Researcher: The target is a SpoIIAA-like protein from Pontibacter, possibly a single domain of it. Its sequence is: MLYLKTEHIIIEYFAAEELVKSKWLQYVPSAEYRNILYTFLLMQEKYKISKWLADCSDAKVVRPVDQKFTVEEWGPKFLSSLHLQFMAIINPTDMFGRISVNFIMSQVNLVEHPVEVCFFDKPEDATLWLAVQTPKSSYGKPEGSPISDVQ

The starting design is a 77-residue minibinder: MSAEEKIEEYVKKNVGSELVKLFSDLFRYVKEFYPEIDEDEILKLLKQYIKENNIKNEKDFEKMLFKLSKYLYKKYN

Structure prediction before any mutation:
């Protein structure tokens, strides 16, 4: 299902796979960049999403103030969602876009999160990696863990 | 001669013409995203990083760019 298509991003949701694909198309001004990030959080509230493919191949630089927003405000929320377990990132080809993504993820990964994040140069490698992942059940996570030890 | 033109000339002489556009783009990045740093300070900063990092190719430039980006982020954000 096509969820959103703008000049800046294409977002698709595949309910059977519990998958979102986001493809960044060009440079994104700060207001629109932040609106897109909020849209991702709204989608996580509305849909069961265990897998995320972030196609950043055409992504450009992210302004430093927006990098700070991404790291400090958005990232912890996005990576701590109830259902998200696997995220594939396709590396930007533009050097300043690549530095932006790498810096953001280097800072976000200083804090423990339940999501396995992997980077890829080729779209087919990212797609294959996600396809072989098996999401685990997330029962009881919003209210805390069950008392019984399930192994 | 503007600070941007000065960095381009410095890169031609001290690094290589093939990297001039990347350093020009970097100058514009710092100028736009860190407006509290005046152009002469940007020029001095870029010359310092060129001297300290022995930049010969795009891979060396990218490594330096990551270091510089981290420095600016920590100092001004």
């Amino acid at each position: 299902m096509l969820y959103l298509k703008t000049e800046h991003i294409i977002i698709e949701y595949f309910a059977a796979e519990e998958l979102v694909k986001s493809k960044w198309l060009q440079y994104v001004p700060s207001a629109e960049y932040r609106n897109i990030l909020y849209t991702f959080l709204l989608m996580q509230e509305k849909y069961k999403i265990s897998k995320w493919l972030a196609d950043c191949s055409d992504a450009k630089v992210v302004r430093p103030v927006d990098q700070k927003f991404t790291v400090e405000e958005w990232g912890p929320k996005f990576l701590s969602s109830l259902h998200l377990q696997f995220m594939a990132i396709i590396n930007p080809t533009d050097m300043f876009g690549r530095i932006s993504v790498n810096f953001i993820m280097s800072q976000v990964n200083l804090v423990e999160h339940p999501v396995e994040v992997c980077f890829f140069d080729k779209p087919e490698d990212a797609t294959l990696w996600l396809a072989v992942q098996t999401p685990k059940s997330s029962y009881g996570k919003p209210e805390g863990s069950p008392i019984s030890d399930v192994q | 001669m503007s600070a941007e033109e000065k960095i381009e000339e410095y890169v031609k002489k001290n690094v290589g013409s093939e990297l001039v556009k990347l350093f020009s783009d970097l100058f514009r990045y710092v100028k736009e995203f860190y407006p509290e740093i005046d152009e002469d300070e940007i020029l001095k900063l870029l010359k310092q990083y060129i001297k300290e990092n022995n930049i010969k190719n795009e891979k060396d430039f990218e490594k330096m760019l990551f270091k510089l980006s981290k420095y600016l982020y920590k100092k001004y954000n």

Where does it sit?

Modeller: On a mostly helical site. The target's Met95, Phe96, Ile99 and Phe103 form a hydrophobic patch, with Arg98 alongside. Its stretch from Val61 to Glu72 adds Arg63, Pro64, Gln67 and Lys68. The binder faces these mainly with helices 2 and 4. All structures here are computed, and every effect on binding is a prediction rather than a measurement.

Researcher: True or false: with E39D, the binder no longer binds as well as the starting design.

Modeller: False; it is predicted to bind about as well. Neither acid makes a lasting target contact from this spot in helix 3. The starting design remains the current lead.

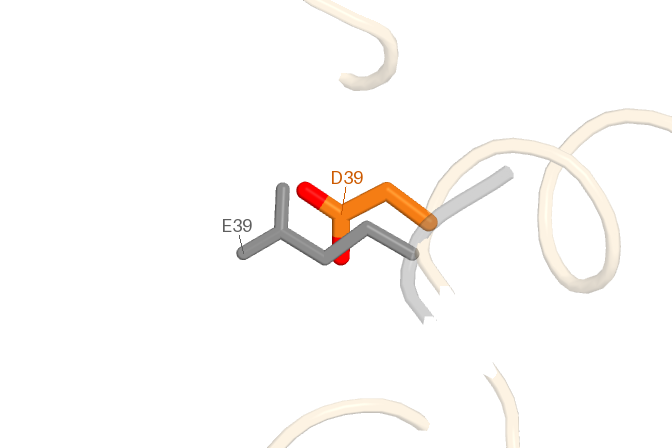
E39D, with no target residue near enough to draw; in close-ups, old side chains are gray, new ones orange and target residues blue. Throughout, dashed lines are the polar contacts of just the one model drawn; the text counts only contacts that most of the models share.

Researcher: Predict the outcome of D25T with L26K on complex formation.

Modeller: It is predicted to be strongly disfavoured, with no reliable placement of the binder. Both original helix 2 residues rest against the target's Phe96. Putting a charged lysine where leucine covers an aromatic ring is a plausible cause, though the mutations aren't separated. Both are dropped.

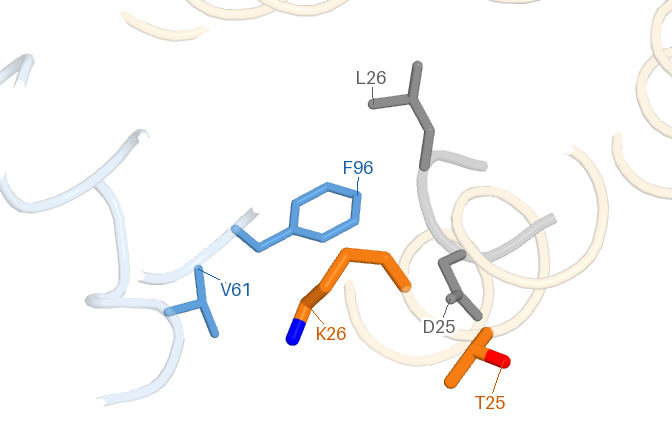
D25T and L26K, laid onto the earlier design's pose, with target Val61 and Phe96.

Researcher: Assume S69N were introduced. Is binding predicted to drop?

Modeller: No, it's predicted to rise. In helix 4, serine only grazes the target's Ile99. Asparagine lies against it and hydrogen-bonds to the target's Gln67, so its longer reach and amide seem to suit this boundary between greasy and polar surface. The binder's Asn77 also gains a hydrogen bond to the backbone of target Pro64. This becomes the current lead.

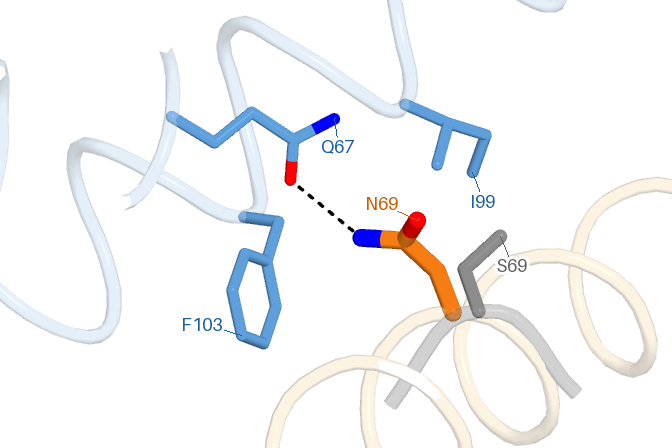
S69N with target Gln67, Ile99 and Phe103.

Researcher: True or false: with L65V and K70L, the binder no longer matches the current lead.

Modeller: False; predicted binding is about equal. In helix 4, the smaller valine keeps the target's Ile99 but loses Met95 and Phe96, while leucine meets target Phe103 as lysine did. The binder's Tyr73 gains a hydrogen bond to target Glu72, and some packing elsewhere disappears. Gains and losses may cancel; neither mutation is kept.

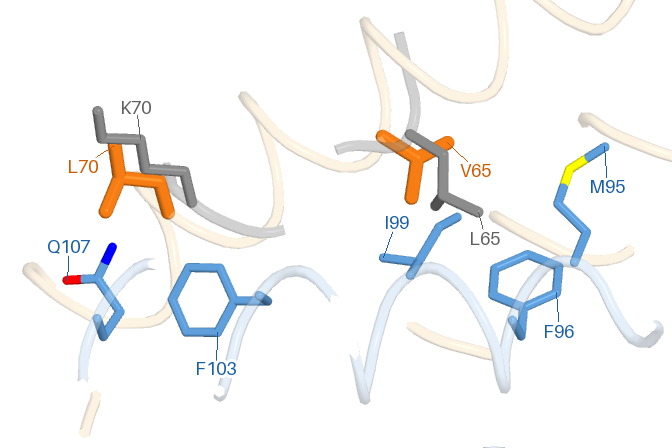
L65V and K70L with target Met95, Phe96, Ile99, Phe103 and Gln107.

Researcher: Predict the effect of E58R on complex formation.

Modeller: It is predicted to be essentially unaffected. Either side chain only brushes the target's Met95 from helix 4, which probably explains why reversing the charge matters little. The current lead stands.

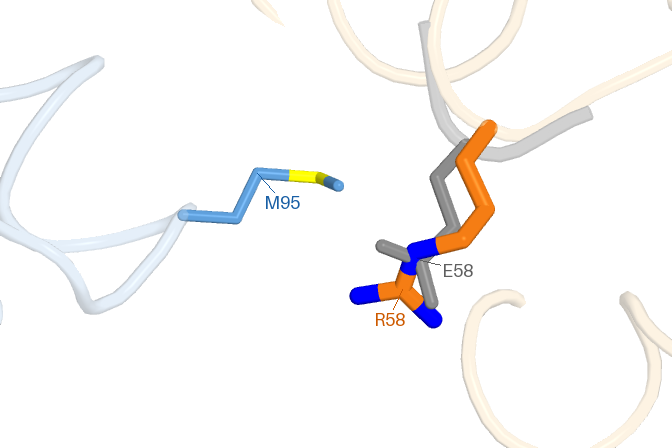
E58R beside target Met95.

Researcher: Assume Y29I and E62R were introduced. Is binding predicted to drop?

Modeller: Yes, sharply. In helix 2, isoleucine keeps tyrosine's contact with target Phe96 but loses Val61. In helix 4, Glu62 lies against the target's Met95 and Ile99 and forms a salt bridge with Arg98. Arginine loses Ile99 and puts a positive charge beside Arg98. Repulsion is a likely contributor, but either mutation could hurt, and both are discarded.

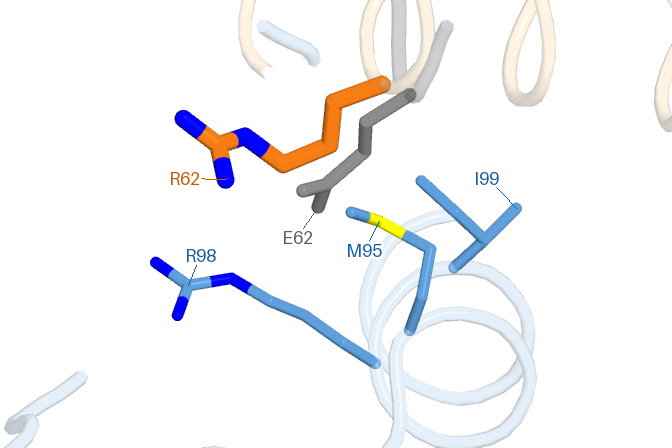
E62R with target Met95, Arg98 and Ile99.

Researcher: True or false: with E62W alone, the binder no longer binds as well as the current lead.

Modeller: True; it is predicted to bind far less well, and its position on the target becomes uncertain. Tryptophan cannot replace the salt bridge to target Arg98 and may be too bulky here. Glutamate stays.

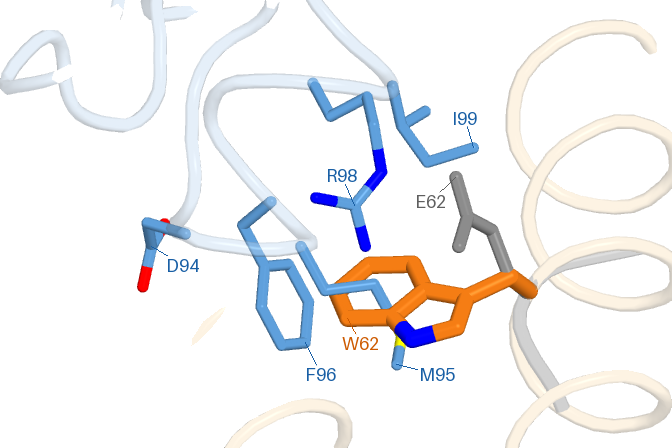
E62W, laid onto the earlier design's pose, with target Asp94, Met95, Phe96, Arg98 and Ile99.

Researcher: What does F33Q do to complex formation?

Modeller: It is predicted to disfavour it. From helix 2, Phe33 covers the target's Val61, Arg63 and Pro64. Glutamine hydrogen-bonds to Arg63 but gives up Val61, and the binder's Asn77 loses its hold on Pro64. The new bond apparently cannot repay the loss of a broad ring, so phenylalanine stays.

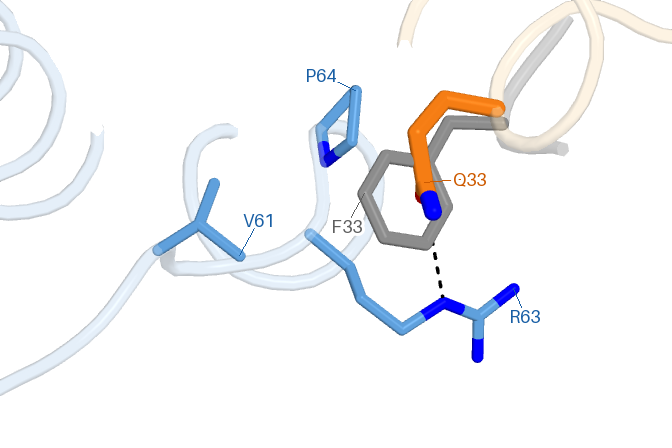
F33Q with target Val61, Arg63 and Pro64.

Researcher: Assume N57D and L68V were introduced. Is binding predicted to drop?

Modeller: No, it's predicted to improve. Binder position 57 is in a loop and 68 in helix 4, and neither has a persistent target contact before or after. The binder's Tyr29 gains a hydrogen bond to target Gln67, perhaps through a small shift in the fold, but the mutated residues' contacts don't explain the gain. Both join S69N in the current lead.

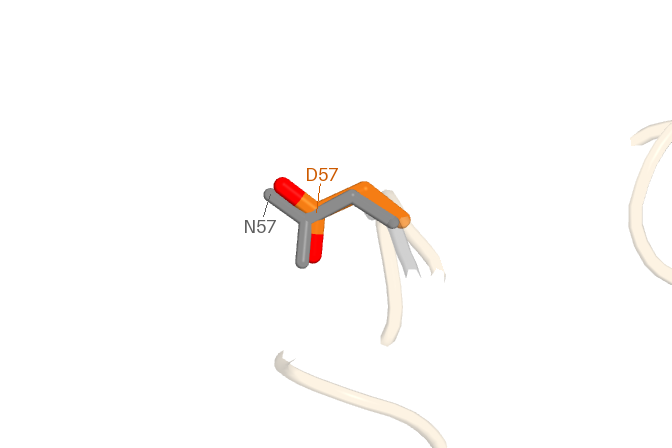
N57D, with no target residue near enough to draw.

Researcher: True or false: with E62D and N77M, the binder falls short of the current lead.

Modeller: True; predicted binding is weaker. Aspartate keeps the salt bridge to target Arg98 but loses Ile99. At the binder's C-terminus, methionine meets the target's Pro64 and Val65, but its side chain cannot make asparagine's hydrogen bond to the Pro64 backbone. Either loss could matter, and the pair is left behind.

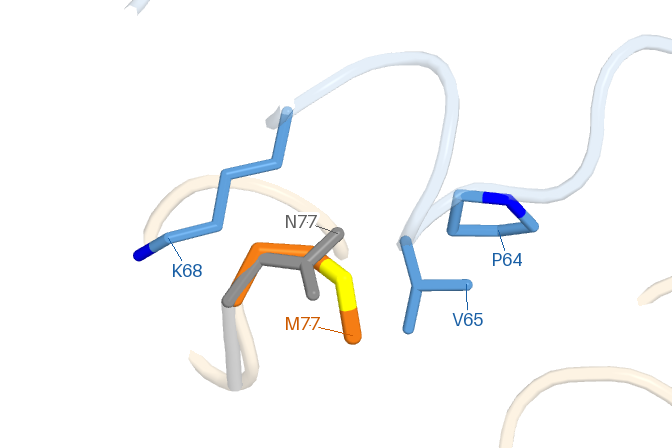
N77M with target Pro64, Val65 and Lys68.

Researcher: Predict the outcome of R28E with F33Q on complex formation.

Modeller: It is predicted to be heavily disfavoured. Binder position 28, in helix 2, has no stable target contact either way. Gln33 again hydrogen-bonds to target Arg63, while the bond from binder Tyr29 to target Gln67 disappears. The fall exceeds that for F33Q alone, but the current lead has changed since, so R28E can't simply be blamed. Neither is kept.

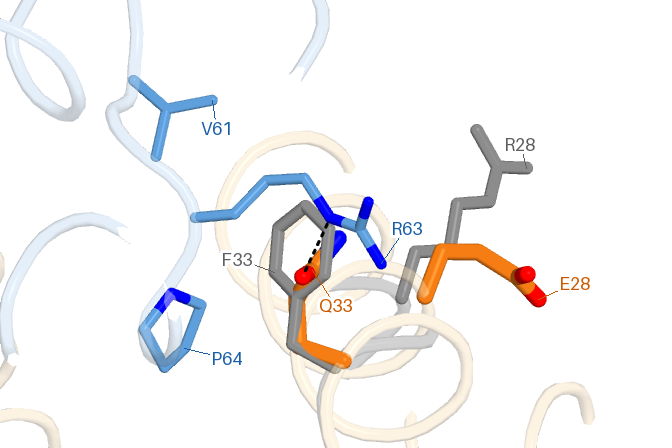
F33Q and R28E with target Val61, Arg63 and Pro64.

Researcher: Assume K74T were introduced. Is binding predicted to drop?

Modeller: No, it's predicted to stay level. Late in helix 4, lysine just skims the target's Gln107, and threonine loses that apparently dispensable contact. The current lead is unchanged.

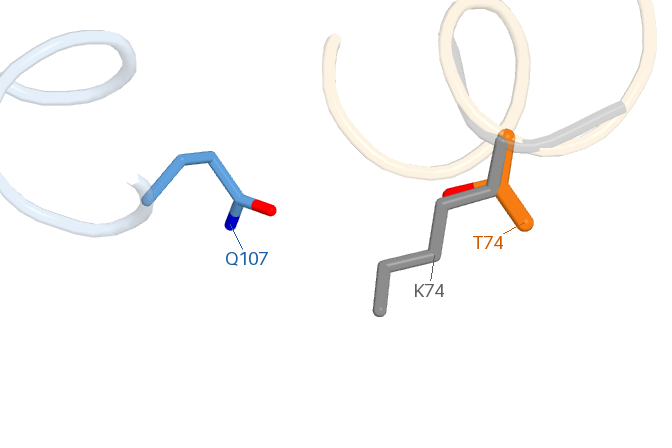
K74T beside target Gln107.

Researcher: True or false: with E62D by itself, the binder no longer binds as well.

Modeller: True; it is predicted to bind much less well. Aspartate has the same charge but is one carbon shorter. Here it misses the target's Arg98 and hardly reaches Met95 and Ile99. The salt bridge survived alongside N77M, where the fall was smaller, which suggests aspartate can make it but unreliably. Glu62 is retained.

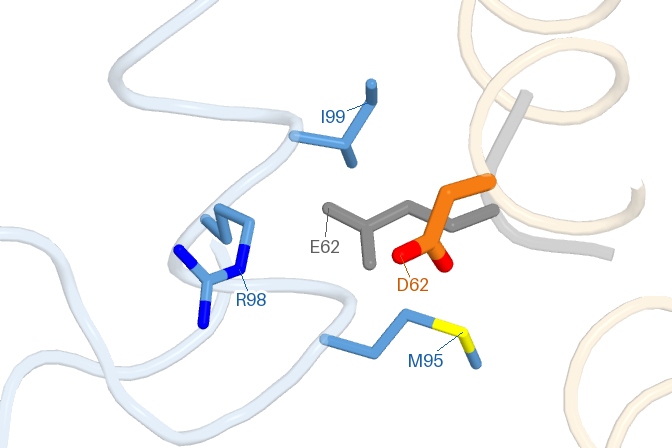
E62D with target Met95, Arg98 and Ile99.

Researcher: How does complex formation respond to Y34H with E62I?

Modeller: It is predicted to suffer greatly, and no dependable arrangement emerges. The binder's loop residue Tyr34 normally leans on target Pro64, and histidine is smaller and more polar. Isoleucine has no charge to offer target Arg98. That fits the other trials at position 62, though histidine's share is unknown. Both are set aside.

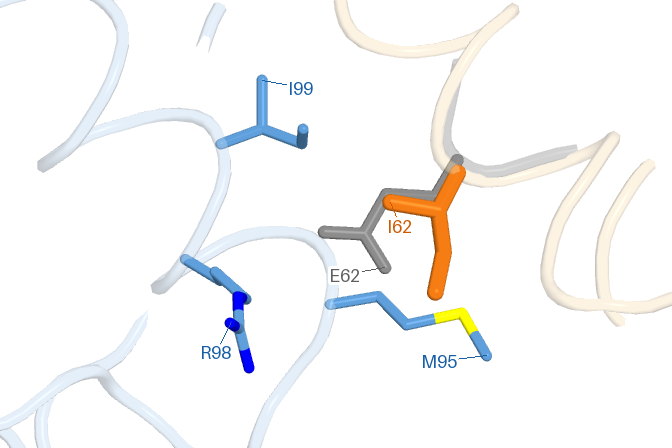
E62I with target Met95, Arg98 and Ile99.

Researcher: Assume E62T were introduced. Is binding predicted to drop?

Modeller: Yes, steeply. Short, neutral threonine forms no salt bridge with target Arg98 and scarcely meets Met95 or Ile99. The binder's Tyr29 also loses target Pro64 and Gln67. Position 62 seems to need both length and negative charge, so the current lead holds.

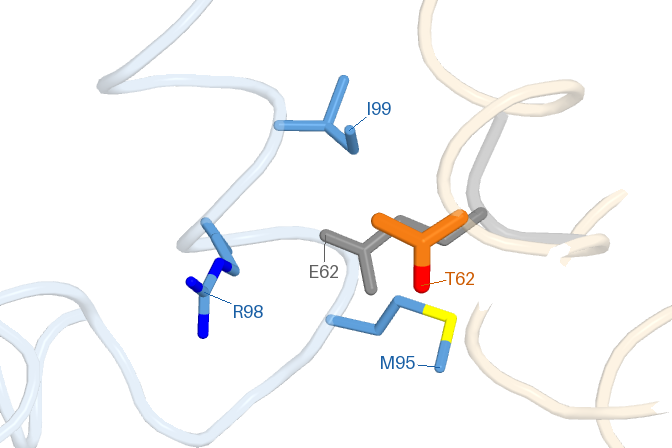
E62T with target Met95, Arg98 and Ile99.

Researcher: True or false: with D25S and F33I, the binder no longer equals the current lead.

Modeller: True; predicted binding is far weaker. Serine still meets the target's Phe96, and isoleucine its Arg63 and Pro64. However, the binder's Tyr29 and Asn77 lose their hydrogen bonds to target Gln67 and Pro64 respectively. A branched side chain may seat helix 2 differently from a flat ring, but D25S could contribute too. Neither goes forward.

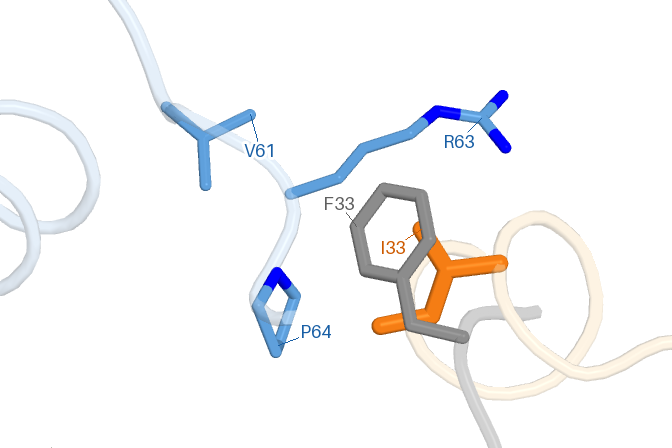
F33I with target Val61, Arg63 and Pro64.

Researcher: Predict the outcome of E58G with Y73A on complex formation.

Modeller: It is predicted to be strongly disfavoured. The binder's Tyr73 spans the target's Gln67, Lys68 and Phe103, whereas alanine retains only Phe103. Tyr29 again loses its hydrogen bond. Position 58 remains marginal to target Met95, but glycine may destabilise helix 4, so the missing ring isn't the only suspect. Both are dropped.

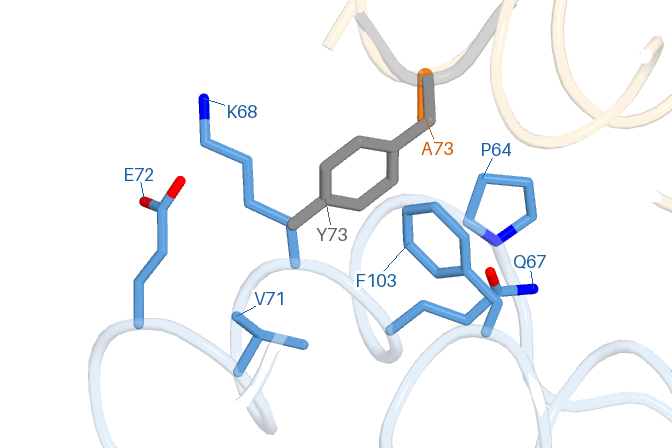
Y73A with target Pro64, Gln67, Lys68, Val71, Glu72 and Phe103.

Researcher: Which design is best overall?

Modeller: The one carrying N57D, L68V and S69N. It is predicted to bind far better than the start, with a confidently modelled interface. Its sequence is: MSAEEKIEEYVKKNVGSELVKLFSDLFRYVKEFYPEIDEDEILKLLKQYIKENNIKDEKDFEKMLFKVNKYLYKKYN

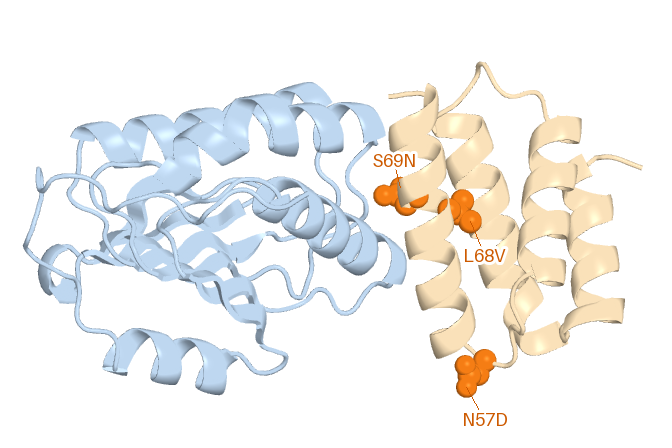
The final complex, with the target pale blue, the binder pale orange and side chains that differ from the start as orange spheres.

Researcher: What does this target want from a binder?

Modeller: The predictions favour hydrophobic cover for the target's Met95, Phe96, Ile99 and Phe103, supplied by the binder's Leu22, Leu26, Phe61, Leu65 and Phe66. They favour aromatic rings at binder positions 29, 33, 34 and 73, around target Val61 to Lys68, although only position 33 was changed alone.

Among polar contacts, they favour glutamate at 62 to reach target Arg98, Asn69 and Tyr29 bonding to target Gln67, and Asn77 bonding to the target's Pro64 backbone. Binder positions 39, 58 and 74 tolerate the mutations made there singly.

They argue against shortening, neutralising or reversing the charge of Glu62, or trading Phe33's ring for a hydrogen bond. Less certainly, they warn against lysine at 26 and against cutting back Tyr73.